Scientist: The surface this nanobody covers, on an addiction module antitoxin from Alphaproteobacteria, takes in a helix, several strands and some loops, including the C-terminal tail.

The target is: MNVNFTPQARDDLAAIRDWIAQDDERAAEKVVARVVQTAMMFGQFPLLGRAGVVEGTREFSVVGLPYLIVYRIESDIEVDVLTIIHTRRMYPAE

The starting binder is: EVQLVESGGGVVQPGGSLRLSCAASGFELVFNYMSWVRQAPGKGPEWVSRINGYSGETYYADSVKGRFTISRDNSKNTLYLQMNSLRPEDTALYYCARWSGNSGRMLSSSQGTLVTVSS

Predicted starting complex, target first:
């Protein structure tokens, strides 16, 4: 199946990259690559994730990283990555 | 295009209640962190409440705990703030904001609705 990243999912990846790159650009590239690589597995194994909070979605925790990938099987040929959520909450900035 | 449109502000007596609404378009509230922020006259912005749209987990500033409730309706793509036991110090411009959970940055905000608590 083709794996498509929605506009929100693309924005989430950019936010992850920019946040980490403030301290370490190479680490940012590795984390983003790992998240993308994990999401690409849904093209071959669309049932890897468990049922998501949102009806009709699935979710998969990226091993060793604090990220949850939320995706949906749109058709027999397409999986959409809807968002990437940080599993540790961001405290309000003061 | 992303829009946040708030409503429900007004004048209320001390001890009264108001319910603020924030209708979102251009993004799905369920996939975002949302917040209410207030700014009293002559003061800087103050966080009031935050909700994780996906999990539904909520957070409150100490000054409003037990009096204010943040909630959302994902089917209407709308955020709410129920404000009870209002005090004069709650007088402020209230606005809703969308935050990135991945960077902690404000991505968009509404223009704000004035809440005035006076006798």
């Amino acid at each position: 199946m083709n794996v498509n990243f929605t506009p929100q999912a693309r924005d989430d990846l950019a936010a992850i990259r920019d946040w980490i790159a403030q301290d370490d650009e190479r680490a940012a590239e590795k984390v983003v690559a790992r998240v993308v690589q994990t999401a690409m597995m849904f093209g071959q194994f669309p049932l890897l994730g468990r049922a998501g909070v949102v009806e009709g979605t699935r979710e998969f925790s990226v091993v060793g990283l604090p990220y949850l990938i939320v995706y949906r099987i749109e058709s027999d040929i397409e999986v959409d990555v809807l968002t990437i959520i940080h599993t540790r909450r961001m405290y309000p900035a003061e | 295009e992303v829009q946040l449109v708030e409503s429900g502000g007004g004048v209320v007596q001390p001890g009264g209640s108001l319910r603020l609404s924030c209708a979102a378009s251009g993004f799905e509230l369920v996939f975002n962190y949302m917040s209410w922020v207030r700014q009293a006259p002559g003061k800087g912005p103050e966080w009031v409440s935050r909700i994780n749209g996906y999990s539904g987990e909520t957070y409150y500033a100490d000054s409003v705990k037990g009096r204010f409730t943040i909630s959302r309706d994902n089917s209407k793509n709308t955020l709410y703030l129920q404000m009870n036991s209002l005090r004069p110090e709650d007088t402020a411009l209230y606005y809703c904001a969308r935050w990135s959970g991945n960077s902690g940055r404000m991505l968009s905000s509404s223009q704000g609705t004035l809440v005035t608590v006076s006798s």

Colleague: Structures and outcomes here all come from prediction, with nothing measured in a lab. Numbering runs sequentially along each chain, with no antibody scheme.

Scientist: Is predicted binding better after the binder substitution F31M, or not?

Colleague: Not. It's far worse. Binder F31 rests against target V54, L82 and T83, and its backbone hydrogen-bonds to target Q8. With methionine, no reliable pose emerges. A flexible chain may fill this largely hydrophobic patch less well than a flat ring.

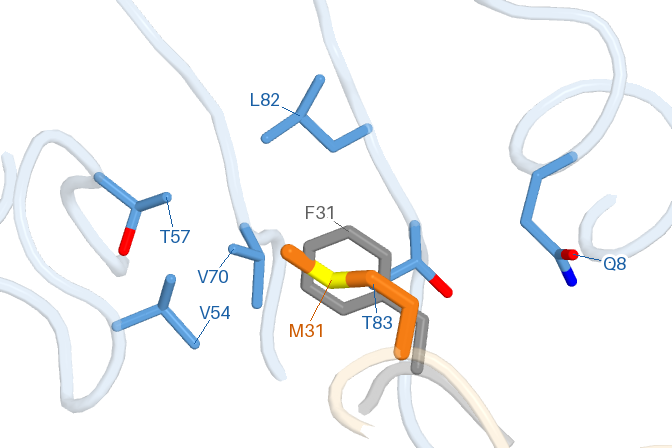
F31M near target Q8, V54, L82 and T83, with the old side chain gray, the new one orange and target residues blue. Here and below, any dashes link polar atoms that lie close in one sampled model; a bond that most other predictions lack is treated as absent in the text.

Scientist: Tell me plainly whether R105Y helps or harms.

Colleague: It harms predicted binding. The arginine only grazes target Q22, while tyrosine hydrogen-bonds to it, so the contacts don't explain the decline.

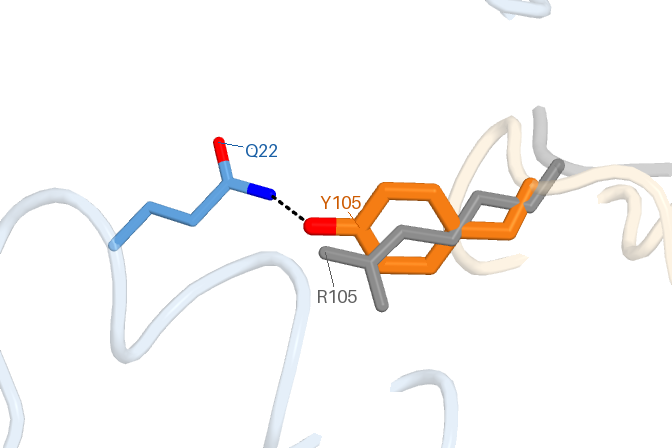
R105Y beside target Q22.

Scientist: Is G53S something I'd regret ordering?

Colleague: No, it improves predicted binding and becomes the incumbent, the design that further variants build on. Glycine has no lasting contact, while serine brushes target I85. Binder Y54 gains contacts with target G52 and E59, though binder V30 eases off target V54. The benefit may come from repositioning the loop.

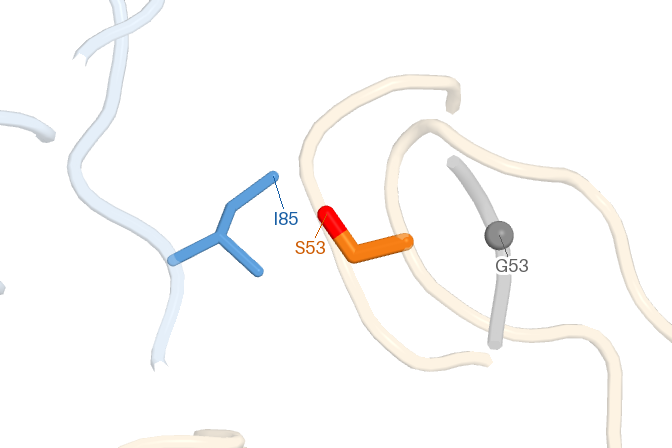
G53S beside target I85.

Scientist: Is the N102P variant predicted to be the better binder here?

Colleague: No, predicted far worse. Binder N102 lies against target A15 and I16 and hydrogen-bonds to target R89 and the I84 backbone. The variant can't be placed with confidence. Proline donates no hydrogen bonds and restricts the backbone, which this version of the loop may not accommodate.

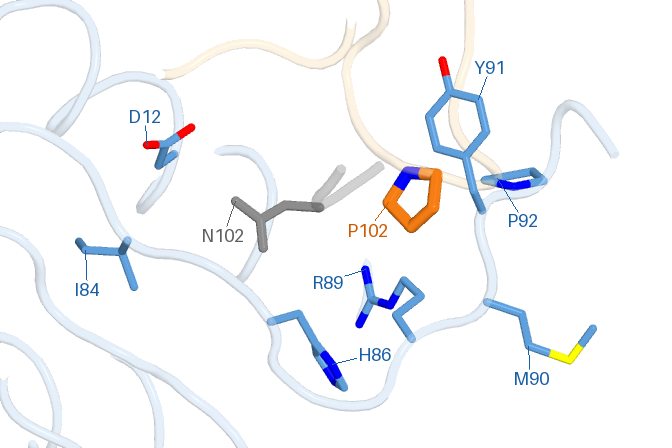
N102P, laid onto the earlier design's pose, near target D12, I84, H86 and R89.

Scientist: Do F31Y, Y59R and G101R together strengthen the hold on the target?

Colleague: No, modelled binding gets far weaker. In the incumbent, F31 contacts target Q8, L82 and T83, binder Y59 has no stable partner, and G101 skims target R89. The variant has no dependable pose, and no single substitution can be blamed.

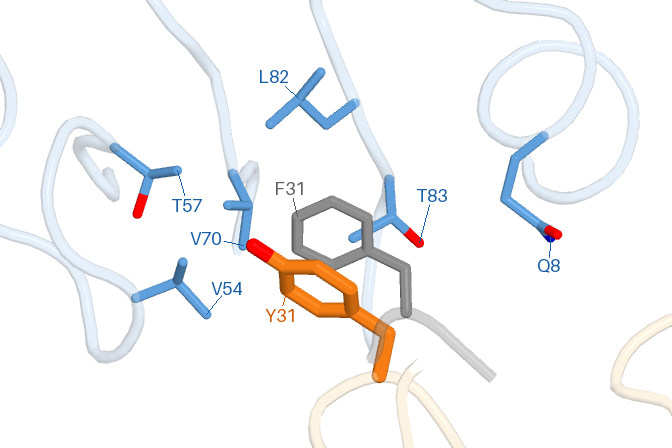
F31Y near target Q8, L82 and T83.

Scientist: Is binding better after N32Q?

Colleague: No, it's predicted worse. Both amides hydrogen-bond to target Q8, and glutamine also leans on it. Binder N102 gains a bond to target D12, but binder W47 loses target E94. Perhaps the extra length nudges the binder out of position.

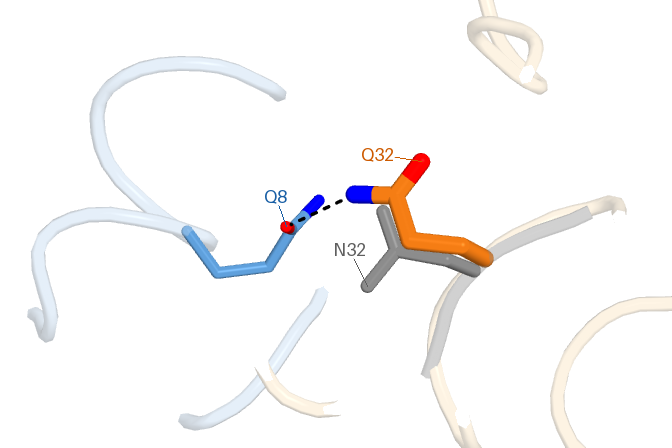
N32Q beside target Q8.

Scientist: Plainly, does G101N help or harm?

Colleague: It helps predicted binding, and joins G53S in the incumbent. Where glycine hardly reaches target R89, asparagine hydrogen-bonds to target T83, sits against I85 and pairs backbone to backbone with H86. Binder N102 also gains a bond to that H86 backbone. A short amide seems well suited to fastening the loop along this strand.

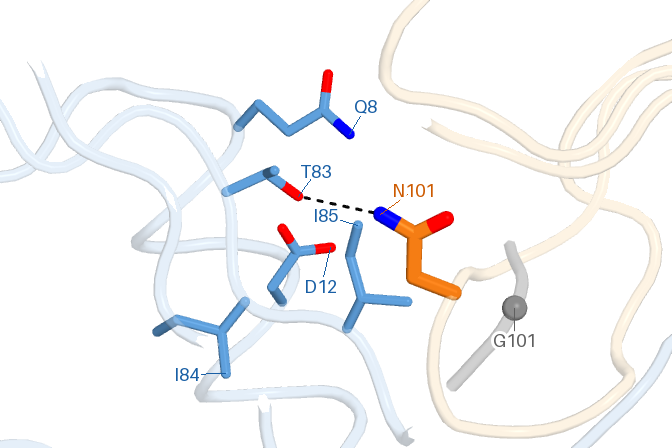
G101N near target T83, I84 and I85.

Scientist: Would I regret ordering N102P on this new incumbent?

Colleague: Probably; predicted binding gets worse. Proline touches target I16, W19, H86 and R89, with a backbone bond to R89, but gives up asparagine's bonds to the I84 and H86 backbones. Binder N101 also loses target T83 and I85, and trades its backbone pairing with H86 for a different bond. Disturbing that neighbour may be part of the cost.

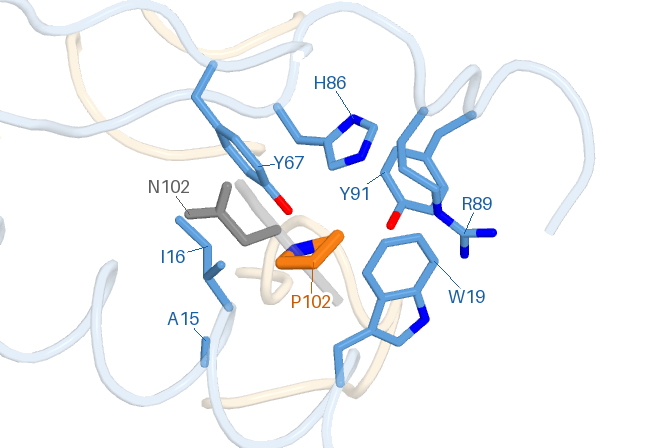
N102P near target I16, W19, H86 and R89.

Scientist: Is the G104W variant predicted to be the better binder?

Colleague: No, predicted comparable, so the incumbent stays. Glycine just grazes target R89, whereas tryptophan spreads over target W19, H86, R89 and Y91. The contacts don't reveal why the extra coverage brings no gain.

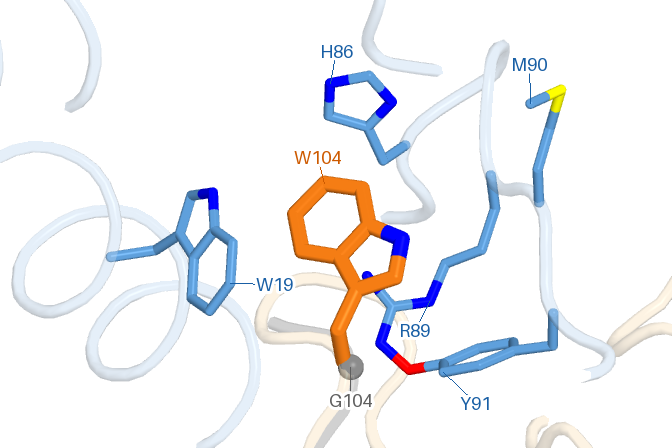
G104W near target W19, H86, R89 and Y91.

Scientist: Do V30F, R50W and N102Y strengthen the binder's hold?

Colleague: No, computed binding is far weaker, with no trustworthy pose. Beforehand, binder V30 brushes target V54, binder R50 bonds to the backbone of target Y91, and N102 bonds to the target strand. The bulky aromatics may crowd the interface, but their effects can't be separated here.

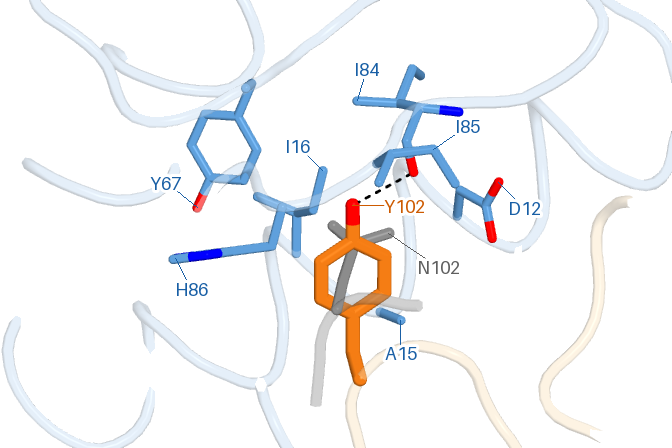
N102Y near target A15, I16, I84 and H86.

Scientist: Is binding better after S35A, or not?

Colleague: Not. It's predicted worse. Serine has no consistent target contact, alanine just reaches target P92, and binder R50 gains contact with P92 too. That doesn't account for the loss; the hydroxyl might matter within the nanobody itself.

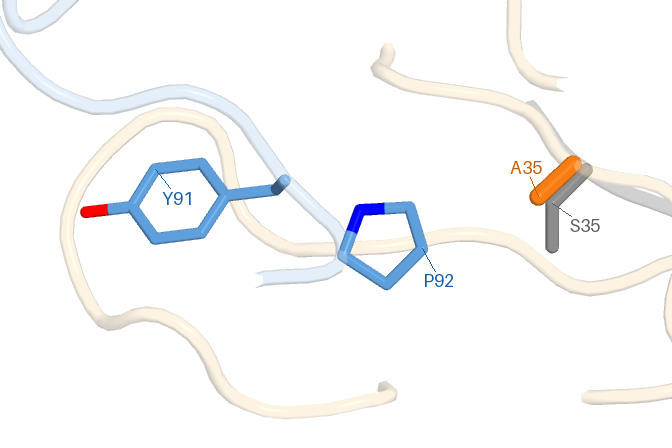
S35A near target Y91 and P92.

Scientist: Tell me whether R50N helps or harms.

Colleague: It's expected to harm binding. Asparagine keeps the bond to the backbone of target Y91 but loses arginine's packing against that residue. Binder W47, Y54 and S103 gain contacts with target P92, T57 and Y91 respectively, apparently without compensating. Arginine's length probably helps it lie along the tail.

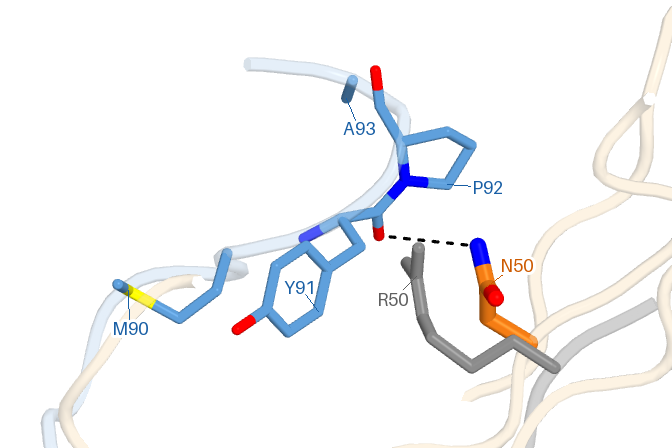
R50N near target M90, Y91 and P92.

Scientist: Is N102Y alone something I'd regret ordering?

Colleague: Probably; predicted binding gets far worse. Tyrosine keeps target A15, I16 and the I84 backbone bond, and adds packing with target D12, Y67 and H86, but loses the H86 backbone bond. Binder N101 lets go of target T83 and I85, and binder Y54 stops packing against target E59. The large ring may lever the loop away from the strand.

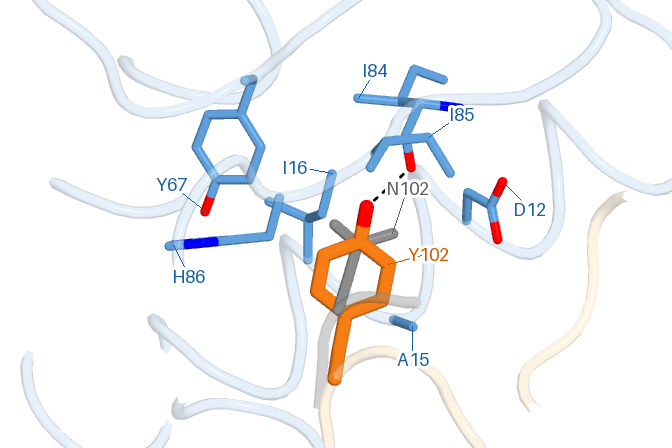
N102Y near target D12, I16, Y67 and H86.

Scientist: Is the variant with N52R, Y54N and N102P predicted to be the better binder?

Colleague: Yes, predicted better, and all three enter the incumbent. Binder N52 has no regular partner, but arginine reaches the backbone of target R89. Binder N54 keeps the bond to target E59 and contact with I85, shedding tyrosine's wider coverage, including target V53, L68 and V70. P102 gives up asparagine's bonds to the strand and nestles against target D12, I16 and Y67, its backbone bonding to R89.

Meanwhile, binder F31 exchanges target T83 for V54 and T57, and binder Y33 gains target M90. Since N102P alone is predicted to hurt in both earlier settings, its companions may change how it fits or outweigh its cost. No one substitution can take the credit.

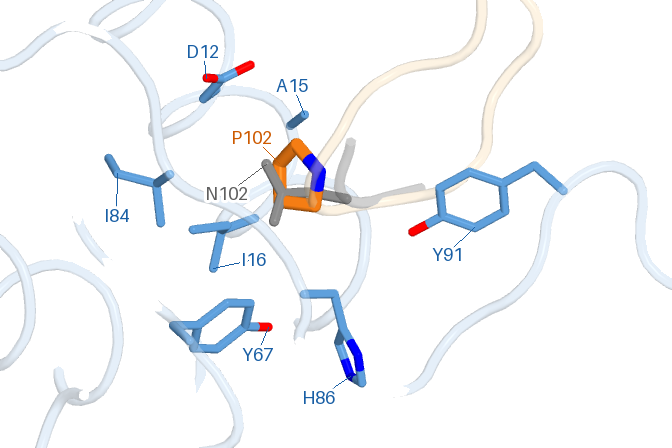
N102P near target D12, I16 and Y67.

Scientist: Does N54P strengthen how the binder holds on?

Colleague: No, modelled binding gets far weaker. Proline touches target V53 and I85 but loses the hydrogen bond to target E59 that both tyrosine and asparagine make. Packing shifts elsewhere, and binder Y33 and R50 lose their bonds to the backbone of target Y91. A missing donor and a stiffer loop could both contribute.

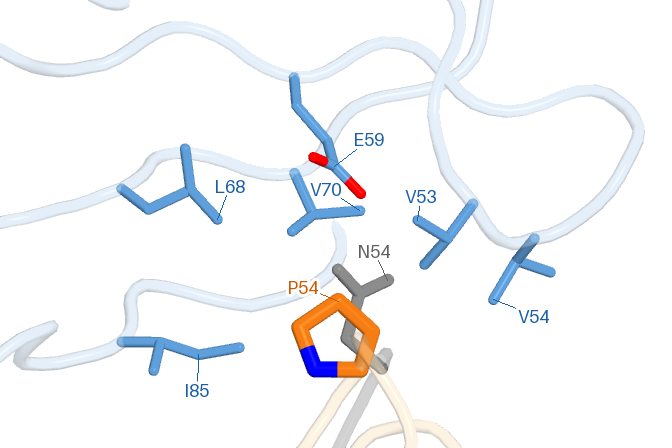
N54P near target V53, E59 and I85.

Scientist: Is binding better after F31Y, S100R and G104L together?

Colleague: No, it's predicted far worse. Binder Y31 keeps target Q8 and L82 but swaps V54 and T57 for T83. Binder R100 presses on target A15, which serine only skims. Binder L104 meets target M90 but loses glycine's backbone bond to target Y91. Binder Y33 and R50 lose their Y91 bonds too, despite new bonds elsewhere. A disrupted grip on the tail is a plausible cause, though it can't be pinned on one substitution.

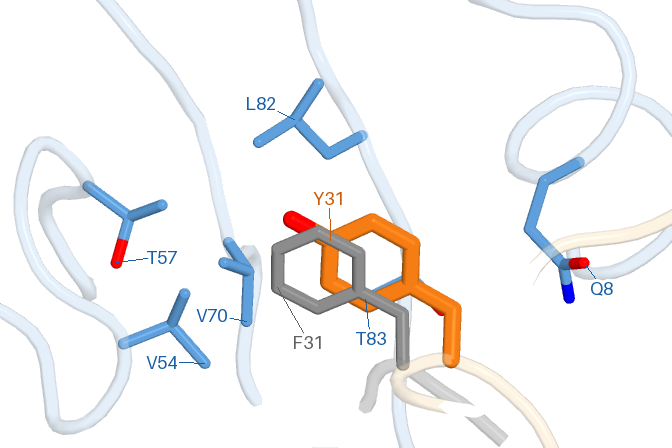
F31Y near target Q8, V54, T57 and L82.

Scientist: Which design comes out best overall?

Colleague: The one carrying N52R, G53S, Y54N, G101N and N102P. It is predicted to bind far better than the start, with a confidently modelled interface.

Its sequence is: EVQLVESGGGVVQPGGSLRLSCAASGFELVFNYMSWVRQAPGKGPEWVSRIRSNSGETYYADSVKGRFTISRDNSKNTLYLQMNSLRPEDTALYYCARWSNPSGRMLSSSQGTLVTVSS

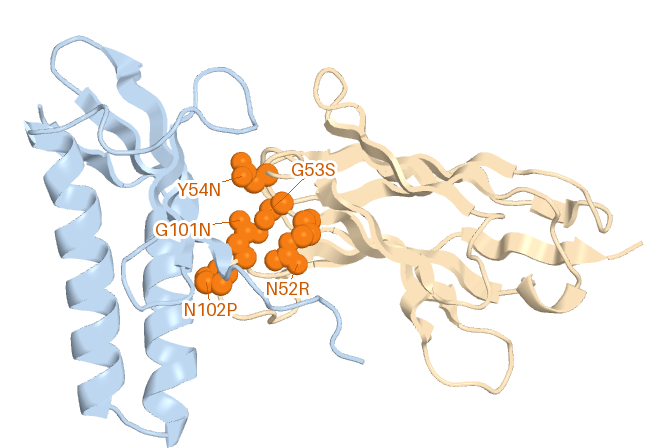
The whole final complex, with the target pale blue, the binder pale orange and side chains that differ from the start as orange spheres.

Scientist: So what does this target want from a binder?

Colleague: The predictions favor phenylalanine at binder position 31, against target V54, T57 and L82, and short amides at binder 32 and 101, for target Q8 and the strand from T83 to H86. They favor serine over glycine at binder 53, and a hydrogen-bond donor at binder 54 for target E59. The target's tail, from R89 to P92, is held by the binder's arginines R50 and R52, its aromatics Y33, W47, Y59 and W99, and its G104 backbone.

At binder 102, they favor asparagine over tyrosine, with proline coming out ahead only alongside N52R and Y54N. They argue for keeping binder S35 and R105, and against shortening R50, lengthening N32 or putting proline at 54. Added bulk is best avoided wherever its new contacts come at the expense of hydrogen bonds to the target's strand and tail.